Interviewer: The target is the copper homeostasis periplasmic binding protein CopC, from Alphaproteobacteria: MRWLVFGLLIALTPGAASGHAFLDHAVPAVGATVAASPPTLQLVFSEPIEPRFSGVELASAAGGPVATGTAALDPRNPAALVLPLPTLMPGRYRVNWHVVSADTHRTEGSYEFSVGR

The starting antibody Fv, numbered sequentially along each chain, is: VH: EVQLVESGGGLVQPGGSLRLSCAASGFTFNDYAMHWVRQAPGKGLEWVAAILIRSGDTYYADSVKGRFTISADTSKNTAYLQMNSLRAEDTAVYYCSRDTLSIGFDVWGQGTLVTVSS VL: DIQMTQSPSSLSASVGDRVTITCRASQDILYYLAWYQQKPGKAPKLLIYSADNLHSGVPSRFSGSRSGTDFTLTISSLQPEDFATYYCQQHLNLPLTFGQGTKVEIK

Computed backbone of the complex, before any changes:
């Protein structure tokens, strides 16, 4: 069964990028099946995030944690994290993410995607 | 006015313990990260630890992991640094600072001296 | 860990001189760099954030710039109150790291 978790966030009292970041979209998309192993995951959040306090972890349904690179801020989008991936075997994968916004709110969530044959 | 005041520094023997306090006023404490940064006599700045006040998440430099614990008491608007198993190389002025994550360390306390010596 | 290499470690200058301090990151840190000024016996003071933005209340003679992993703090016309030690600091990744410092002294 697929695990689709979206962080729903309530913006706090305004400051600059204040409030709760939530996952706006991902590439591969939440719940997607892709034909081939993607070279990266991209997670785009509802507001800019602090990479030094944020992270993305990947696990295979069959094999547990997957060794990846470290999620890094997209140089062109301060609301996006990019996670370098190894070549993935076909199967289901769970993405666990946690992010910190500029006002120090931490949010977390998870979603799945699959790599087909 | 925004203010941070450190206290609790002093002279301590190697292997001893000390607890530093950083009392905050003039801002919404929960909206910030708090950091400890130290400076050995005549030396540069070294980041030691951070706490995200709202979530309670903590982070440490490798040189202090397992020996130091950062914490906060939101009812007192105060951050703490518990320092155990102190070594001579921990001798420094310890500053607390608040972190506006988009700007950086915009407010610092006056510092408190910790001397670890026989 | 991201290493920040500052140069020079010290310099002597006269009031009115143009002063340039450089800081190089060991890897790409984008614009996540701050500059601090510290006078003896005092806490550091934030000057520049995000590589090139002047912090509130800092005189306009201070400026920052970035070229790749090389960052520059410039004082266009040195004033008596600018004799201090200057530190760069990256805040992209933990551990947060500072440069070694640059002491600006009276010639």

Designer: All structures and outcomes here are computed predictions, and real binding may differ.

Interviewer: The first step changes VL Leu30 to Ile and VL Leu92 to Tyr. VL Leu30 rests on the target's Pro75, and VL Leu92 shares a backbone hydrogen bond with its Arg52. Does this weaken or strengthen binding?

Designer: It strengthens predicted binding, and both replacements enter the baseline. VL Tyr92 keeps that bond, lies against the target's Pro51 and Leu73, and hydrogen-bonds to Leu73's backbone. VL Ile30 shifts to Leu73, and VL Tyr32 gains Pro51. Fuller coverage of this nonpolar patch probably helps.

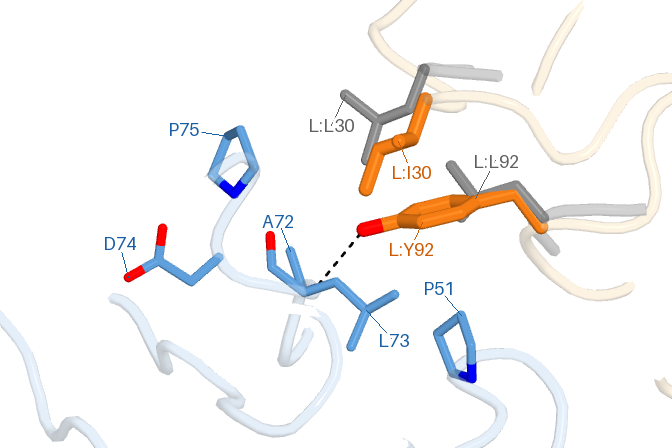
VL Leu92 to Tyr and VL Leu30 to Ile, with old side chains gray, new ones orange, and target residues including Pro51, Leu73 and Pro75 blue. In every panel, a dashed line is a polar contact in that particular model; the discussion ignores those that don't recur across predictions.

Interviewer: Next come VL Tyr92 to Phe, at that same patch, and VL Asn93 to Val, where Asn grazes the target's Pro51 and Arg52. Are they likely to hurt the interaction?

Designer: Yes, they likely hurt it. VL Phe92 retains the packing but has no hydroxyl to bond with the target's Leu73, a plausible cost. VL Val93 brushes only Arg52 and may contribute too.

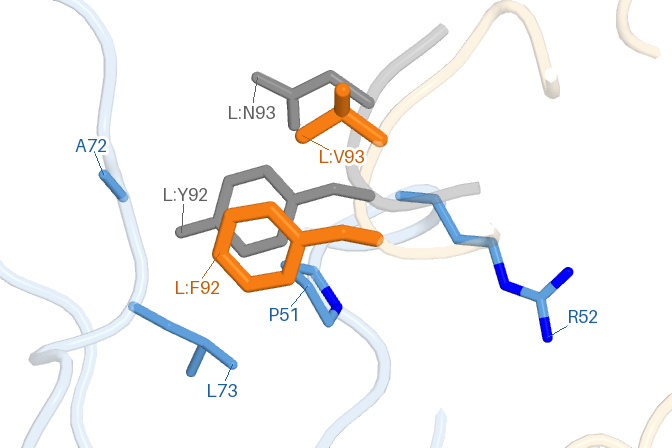
VL Tyr92 to Phe and VL Asn93 to Val beside target Pro51, Arg52 and Leu73.

Interviewer: Take VH Ser55 to Ala and VH Asp99 to Glu. The serine skims the target's Arg106, and the aspartate forms a salt bridge with its Arg52. Does this variant bind more tightly than the baseline?

Designer: No, predicted binding is essentially unchanged, so the baseline stays. VH Glu99 preserves the bridge and VH Ala55 settles against Arg106, but VH Arg54 loses a hydrogen bond to the target's Asp103 backbone. These effects may cancel.

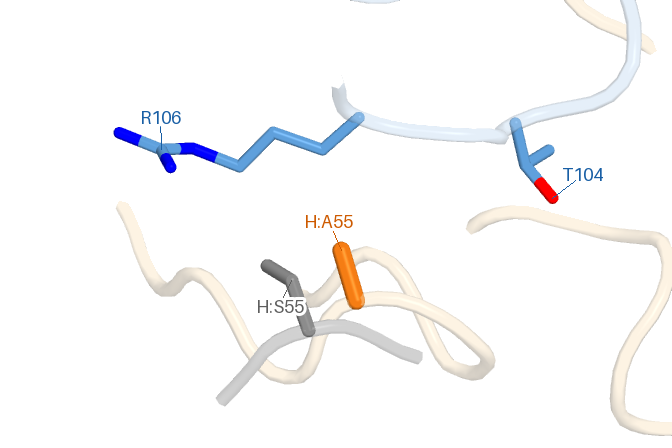
VH Ser55 to Ala near target Thr104 and Arg106.

Interviewer: VL Tyr32 and VL Tyr92 both cover the target's Pro51 and Leu73. Does the binder do better with VL Tyr32 to Val and VL Tyr92 to Val?

Designer: No, worse, by the prediction. VL Val32 has no lasting contact, and VL Val92 keeps only the backbone bond to the target's Arg52. Although VL Ile30 picks up Pro75, valine seems too short to substitute for these rings.

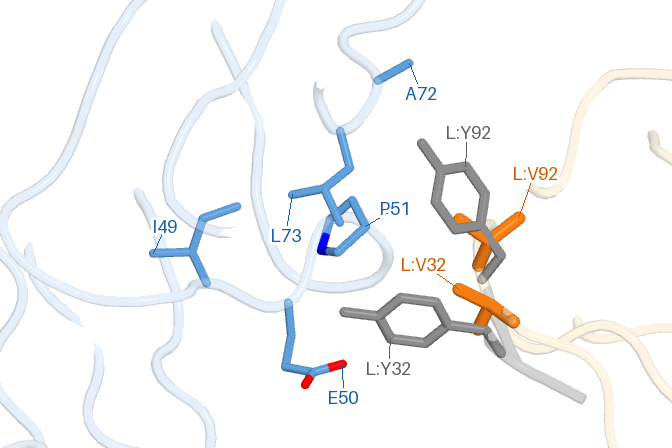
VL Tyr32 to Val and VL Tyr92 to Val facing target Pro51 and Leu73.

Interviewer: Now VH Arg54 to Gly and VL Leu94 to Pro. The arginine hydrogen-bonds to the target's Asp103 backbone and Thr104 and leans on His105; the leucine sits against its Arg52 and Phe53. Harmful or helpful?

Designer: Very harmful, apparently: no reliable complex is predicted. Glycine removes a bonding side chain and proline constrains the loop, so either could be responsible.

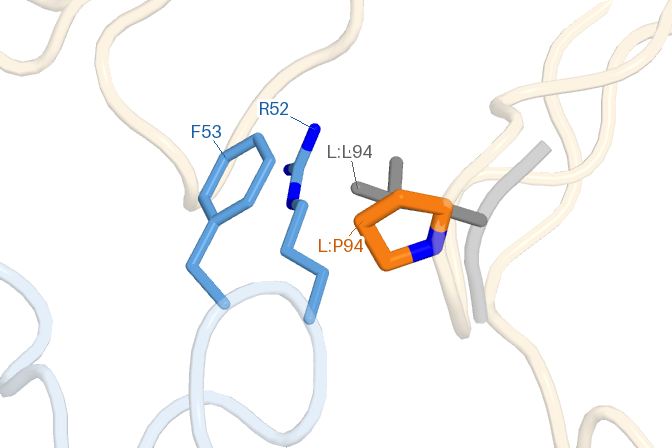
VL Leu94 to Pro beside target Arg52 and Phe53.

Interviewer: What about VH Tyr59 to His, VH Leu101 to Phe and VL Tyr92 to Val? VH Tyr59 touches the target's Phe53, VH Leu101 nestles among Glu50, Phe53, Ala102 and Thr104, and VL Tyr92 covers Pro51 and Leu73. Weaker or stronger?

Designer: Weaker, in the model. VH His59 still meets Phe53, and VH Phe101 adds the target's Val100. But VL Val92 again gives up the tyrosine's packing and side-chain bond, which may outweigh any gain.

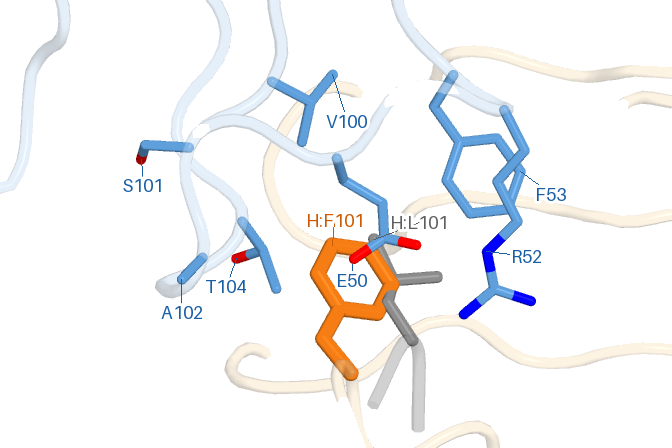
VH Leu101 to Phe among target Glu50, Phe53, Val100, Ala102 and Thr104.

Interviewer: This step pairs VL Tyr92 to Phe, on the Pro51 and Leu73 patch, with VL Leu96 to Thr, where Leu lightly touches the target's Arg52. Is that likely to hurt?

Designer: Yes, it is expected to. VL Phe92 still packs, but the hydrogen bonds to the target's Leu73 and Arg52 both disappear, and VL Thr96 makes no stable contact. That again suggests the hydroxyl matters, though it is never removed alone.

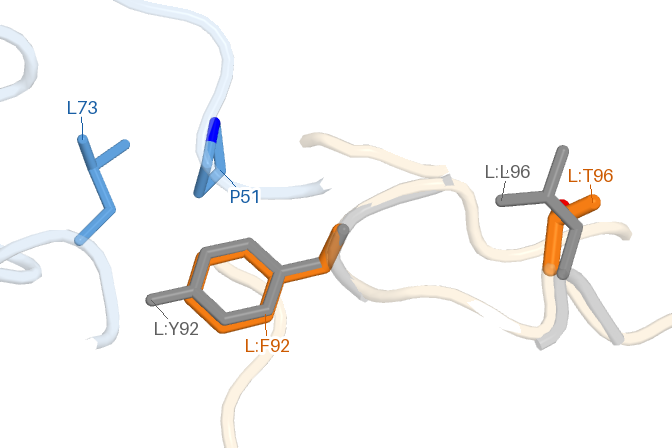
VL Tyr92 to Phe and VL Leu96 to Thr with target Pro51 and Leu73, the old binder superimposed on the new pose.

Interviewer: Consider VH Leu101 to Ile and VL Tyr92 to Arg, at the target's Phe53 and Pro51 patches respectively. Is binding tighter than the baseline's?

Designer: No, predicted binding is much weaker. VH Ile101 loses the target's Ala102 and Thr104, perhaps because it branches closer to the backbone. VL Arg92 trades Pro51 and Leu73 for Ala72 and a bond to Ala71's backbone. VL Ile30 and VL Leu94 also shed contacts, so nonpolar packing seems to suffer broadly.

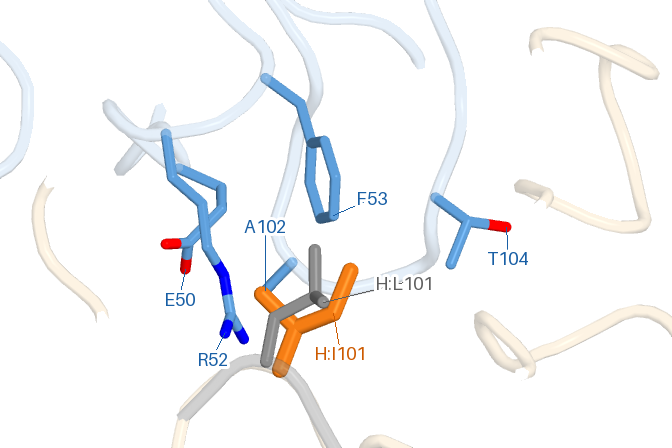
VH Leu101 to Ile near target Glu50, Phe53, Ala102 and Thr104, the old binder superimposed on the new pose.

Interviewer: Does it bind better with VL Tyr92 to His and VL Leu94 to Val? The tyrosine reaches the target's Pro51 and Leu73, the leucine its Arg52 and Phe53.

Designer: No, the prediction is far worse. VL His92 holds Pro51 and the Arg52 backbone bond but loses Leu73 entirely, while VL Val94 keeps both partners. The shorter ring may cost something, but the contacts don't explain so large a drop.

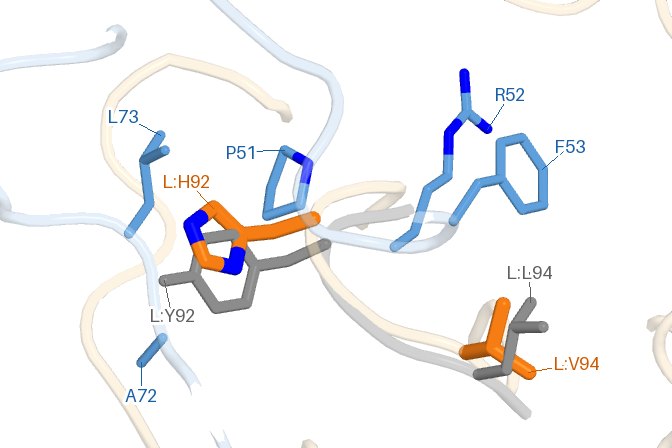
VL Tyr92 to His and VL Leu94 to Val near target Pro51, Arg52, Phe53 and Leu73.

Interviewer: Then VH Tyr59 to Trp, VH Asp99 to Pro and VL Leu94 to Thr. The old residues contact the target's Phe53, Arg52 and both, respectively. Harmful or helpful?

Designer: Severely harmful, it appears, with no trustworthy pose predicted. Proline cannot form the salt bridge, and the altered shapes may fit Phe53 poorly.

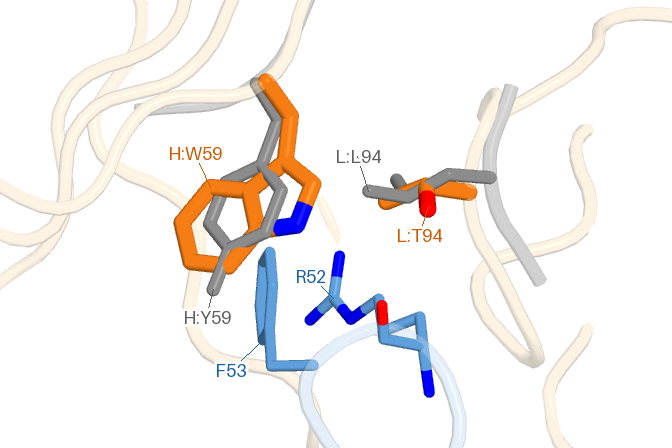
VH Tyr59 to Trp and VL Leu94 to Thr by target Arg52 and Phe53, the variant overlaid on the earlier pose.

Interviewer: At those same contacts, do VH Tyr59 to Gln, VH Asp99 to Ala and VL Leu94 to Tyr weaken or strengthen binding?

Designer: They greatly weaken predicted binding, and the placement is again uncertain. Both sets remove the acid facing the target's Arg52, but also replace two partners of Phe53, so the blame can't be apportioned.

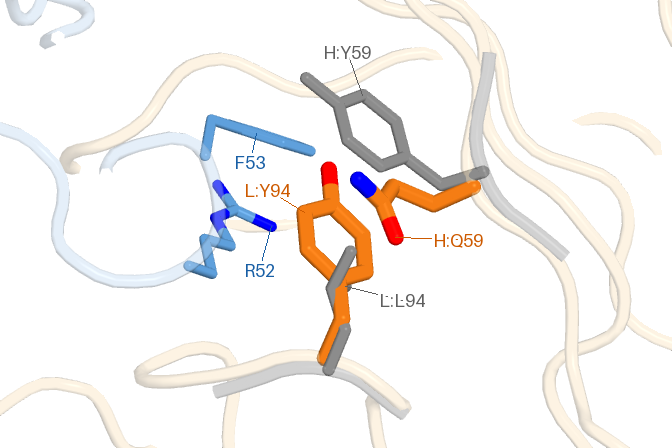
VL Leu94 to Tyr and VH Tyr59 to Gln by target Arg52 and Phe53, the variant overlaid on the earlier pose.

Interviewer: Would VH Asp99 to Thr and VL Tyr32 to Gly hurt? One residue bridges to the target's Arg52, the other covers its Pro51 and Leu73.

Designer: Yes, probably badly; the model finds no convincing arrangement. Losing a charge pair and a ring together plausibly undermines two neighboring anchors.

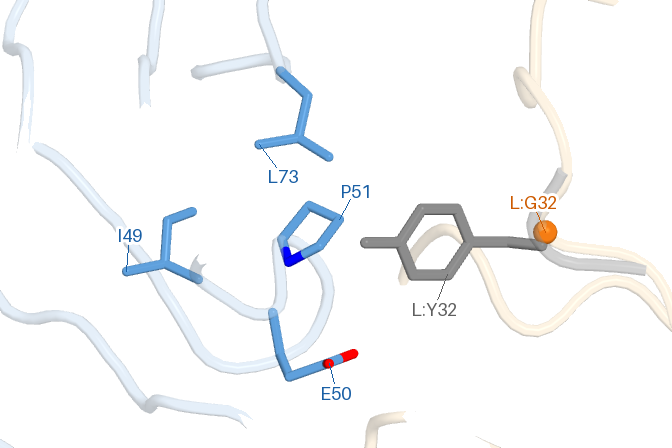
VL Tyr32 to Gly near target Pro51 and Leu73, the variant overlaid on the earlier pose.

Interviewer: Now VH Asp99 to Glu and VL Tyr32 to Phe at those positions, plus VH Ile53 to Leu, where Ile has no regular target contact. Tighter than the baseline?

Designer: Yes, it is predicted to bind more tightly, and all three carry forward. VH Glu99 keeps the bridge, VL Phe32 keeps the packing, and VH Leu53 still makes no lasting contact. Its neighbor VH Arg54 now also packs against the target's Thr104. Subtle repositioning may help, but no single replacement earns the credit.

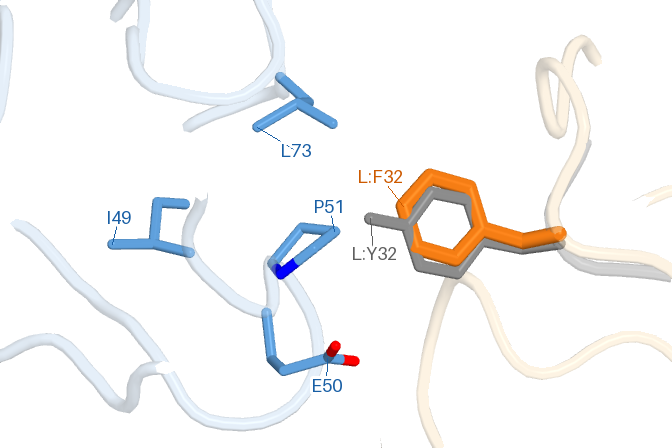
VL Tyr32 to Phe against target Pro51 and Leu73.

Interviewer: Is binding better with VH Tyr32 to Ala, VL Ile30 to Val and VL Tyr92 to Pro? VH Tyr32 grazes the target's Thr104, VL Ile30 touches Leu73 and Pro75, and VL Tyr92 engages Pro51, Arg52 and Leu73.

Designer: No, far worse in the prediction, with no dependable pose. All three side chains shrink, and proline at VL 92 removes the aromatic ring and may distort the backbone that bonds to Arg52.

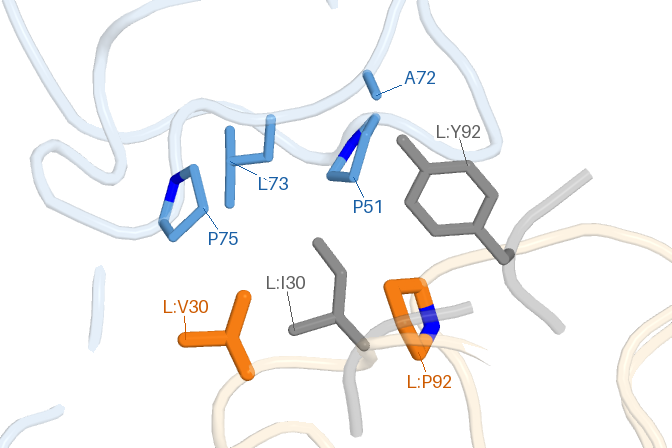
VL Tyr92 to Pro and VL Ile30 to Val near target Pro51, Leu73 and Pro75.

Interviewer: Take VH Thr100 to Asp and VL His91 to Lys. The threonine has no persistent target contact, and the histidine makes a backbone hydrogen bond with the target's Arg52. Harmful or helpful?

Designer: Helpful, according to the prediction, and both join the baseline. VL Lys91 keeps the bond and packs along Arg52, despite their like charges. VH Asp100 has no steady target partner but might offset the added positive charge. The contacts alone don't settle why the pair helps.

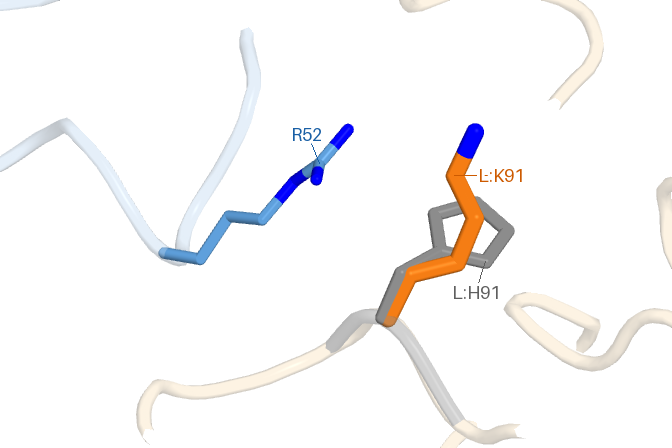
VL His91 to Lys beside target Arg52.

Interviewer: Which design is best overall?

Designer: This one, predicted to bind far better than the start, with a confidently modelled interface. It carries VH Leu53, Glu99 and Asp100, and VL Ile30, Phe32, Lys91 and Tyr92: VH: EVQLVESGGGLVQPGGSLRLSCAASGFTFNDYAMHWVRQAPGKGLEWVAAILLRSGDTYYADSVKGRFTISADTSKNTAYLQMNSLRAEDTAVYYCSREDLSIGFDVWGQGTLVTVSS VL: DIQMTQSPSSLSASVGDRVTITCRASQDIIYFLAWYQQKPGKAPKLLIYSADNLHSGVPSRFSGSRSGTDFTLTISSLQPEDFATYYCQQKYNLPLTFGQGTKVEIK

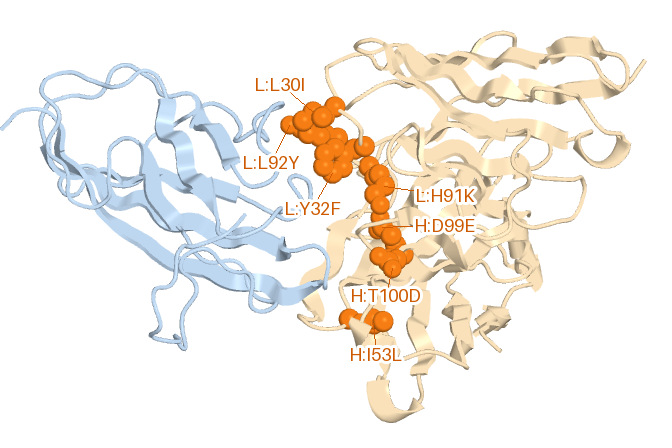
The final complex, with the target pale blue, the binder pale orange, and side chains that differ from the start as orange spheres.

Interviewer: What does this target want from a binder?

Designer: The predictions favor an acid at VH 99, Asp or Glu, facing the target's Arg52, with backbone bonds to that arginine from VL 91 and 92. Over the target's Pro51, Leu73 and Pro75, they favor Ile at VL 30, an aromatic ring at VL 32, and Tyr at VL 92, whose hydroxyl can reach Leu73's backbone.

The target's Phe53 stays surrounded by VH Leu52, Tyr59 and Leu101 and VL Leu94. VH Arg54 bonds to the target's Asp103 and Thr104, and VH Asp57 pairs with its Arg106.

The predictions disfavor neutralizing VH 99, shrinking VL 32, replacing VL Tyr92 or Leu94, and putting glycine or proline at these contacts. Since the replacements always come in groups, each preference remains an inference.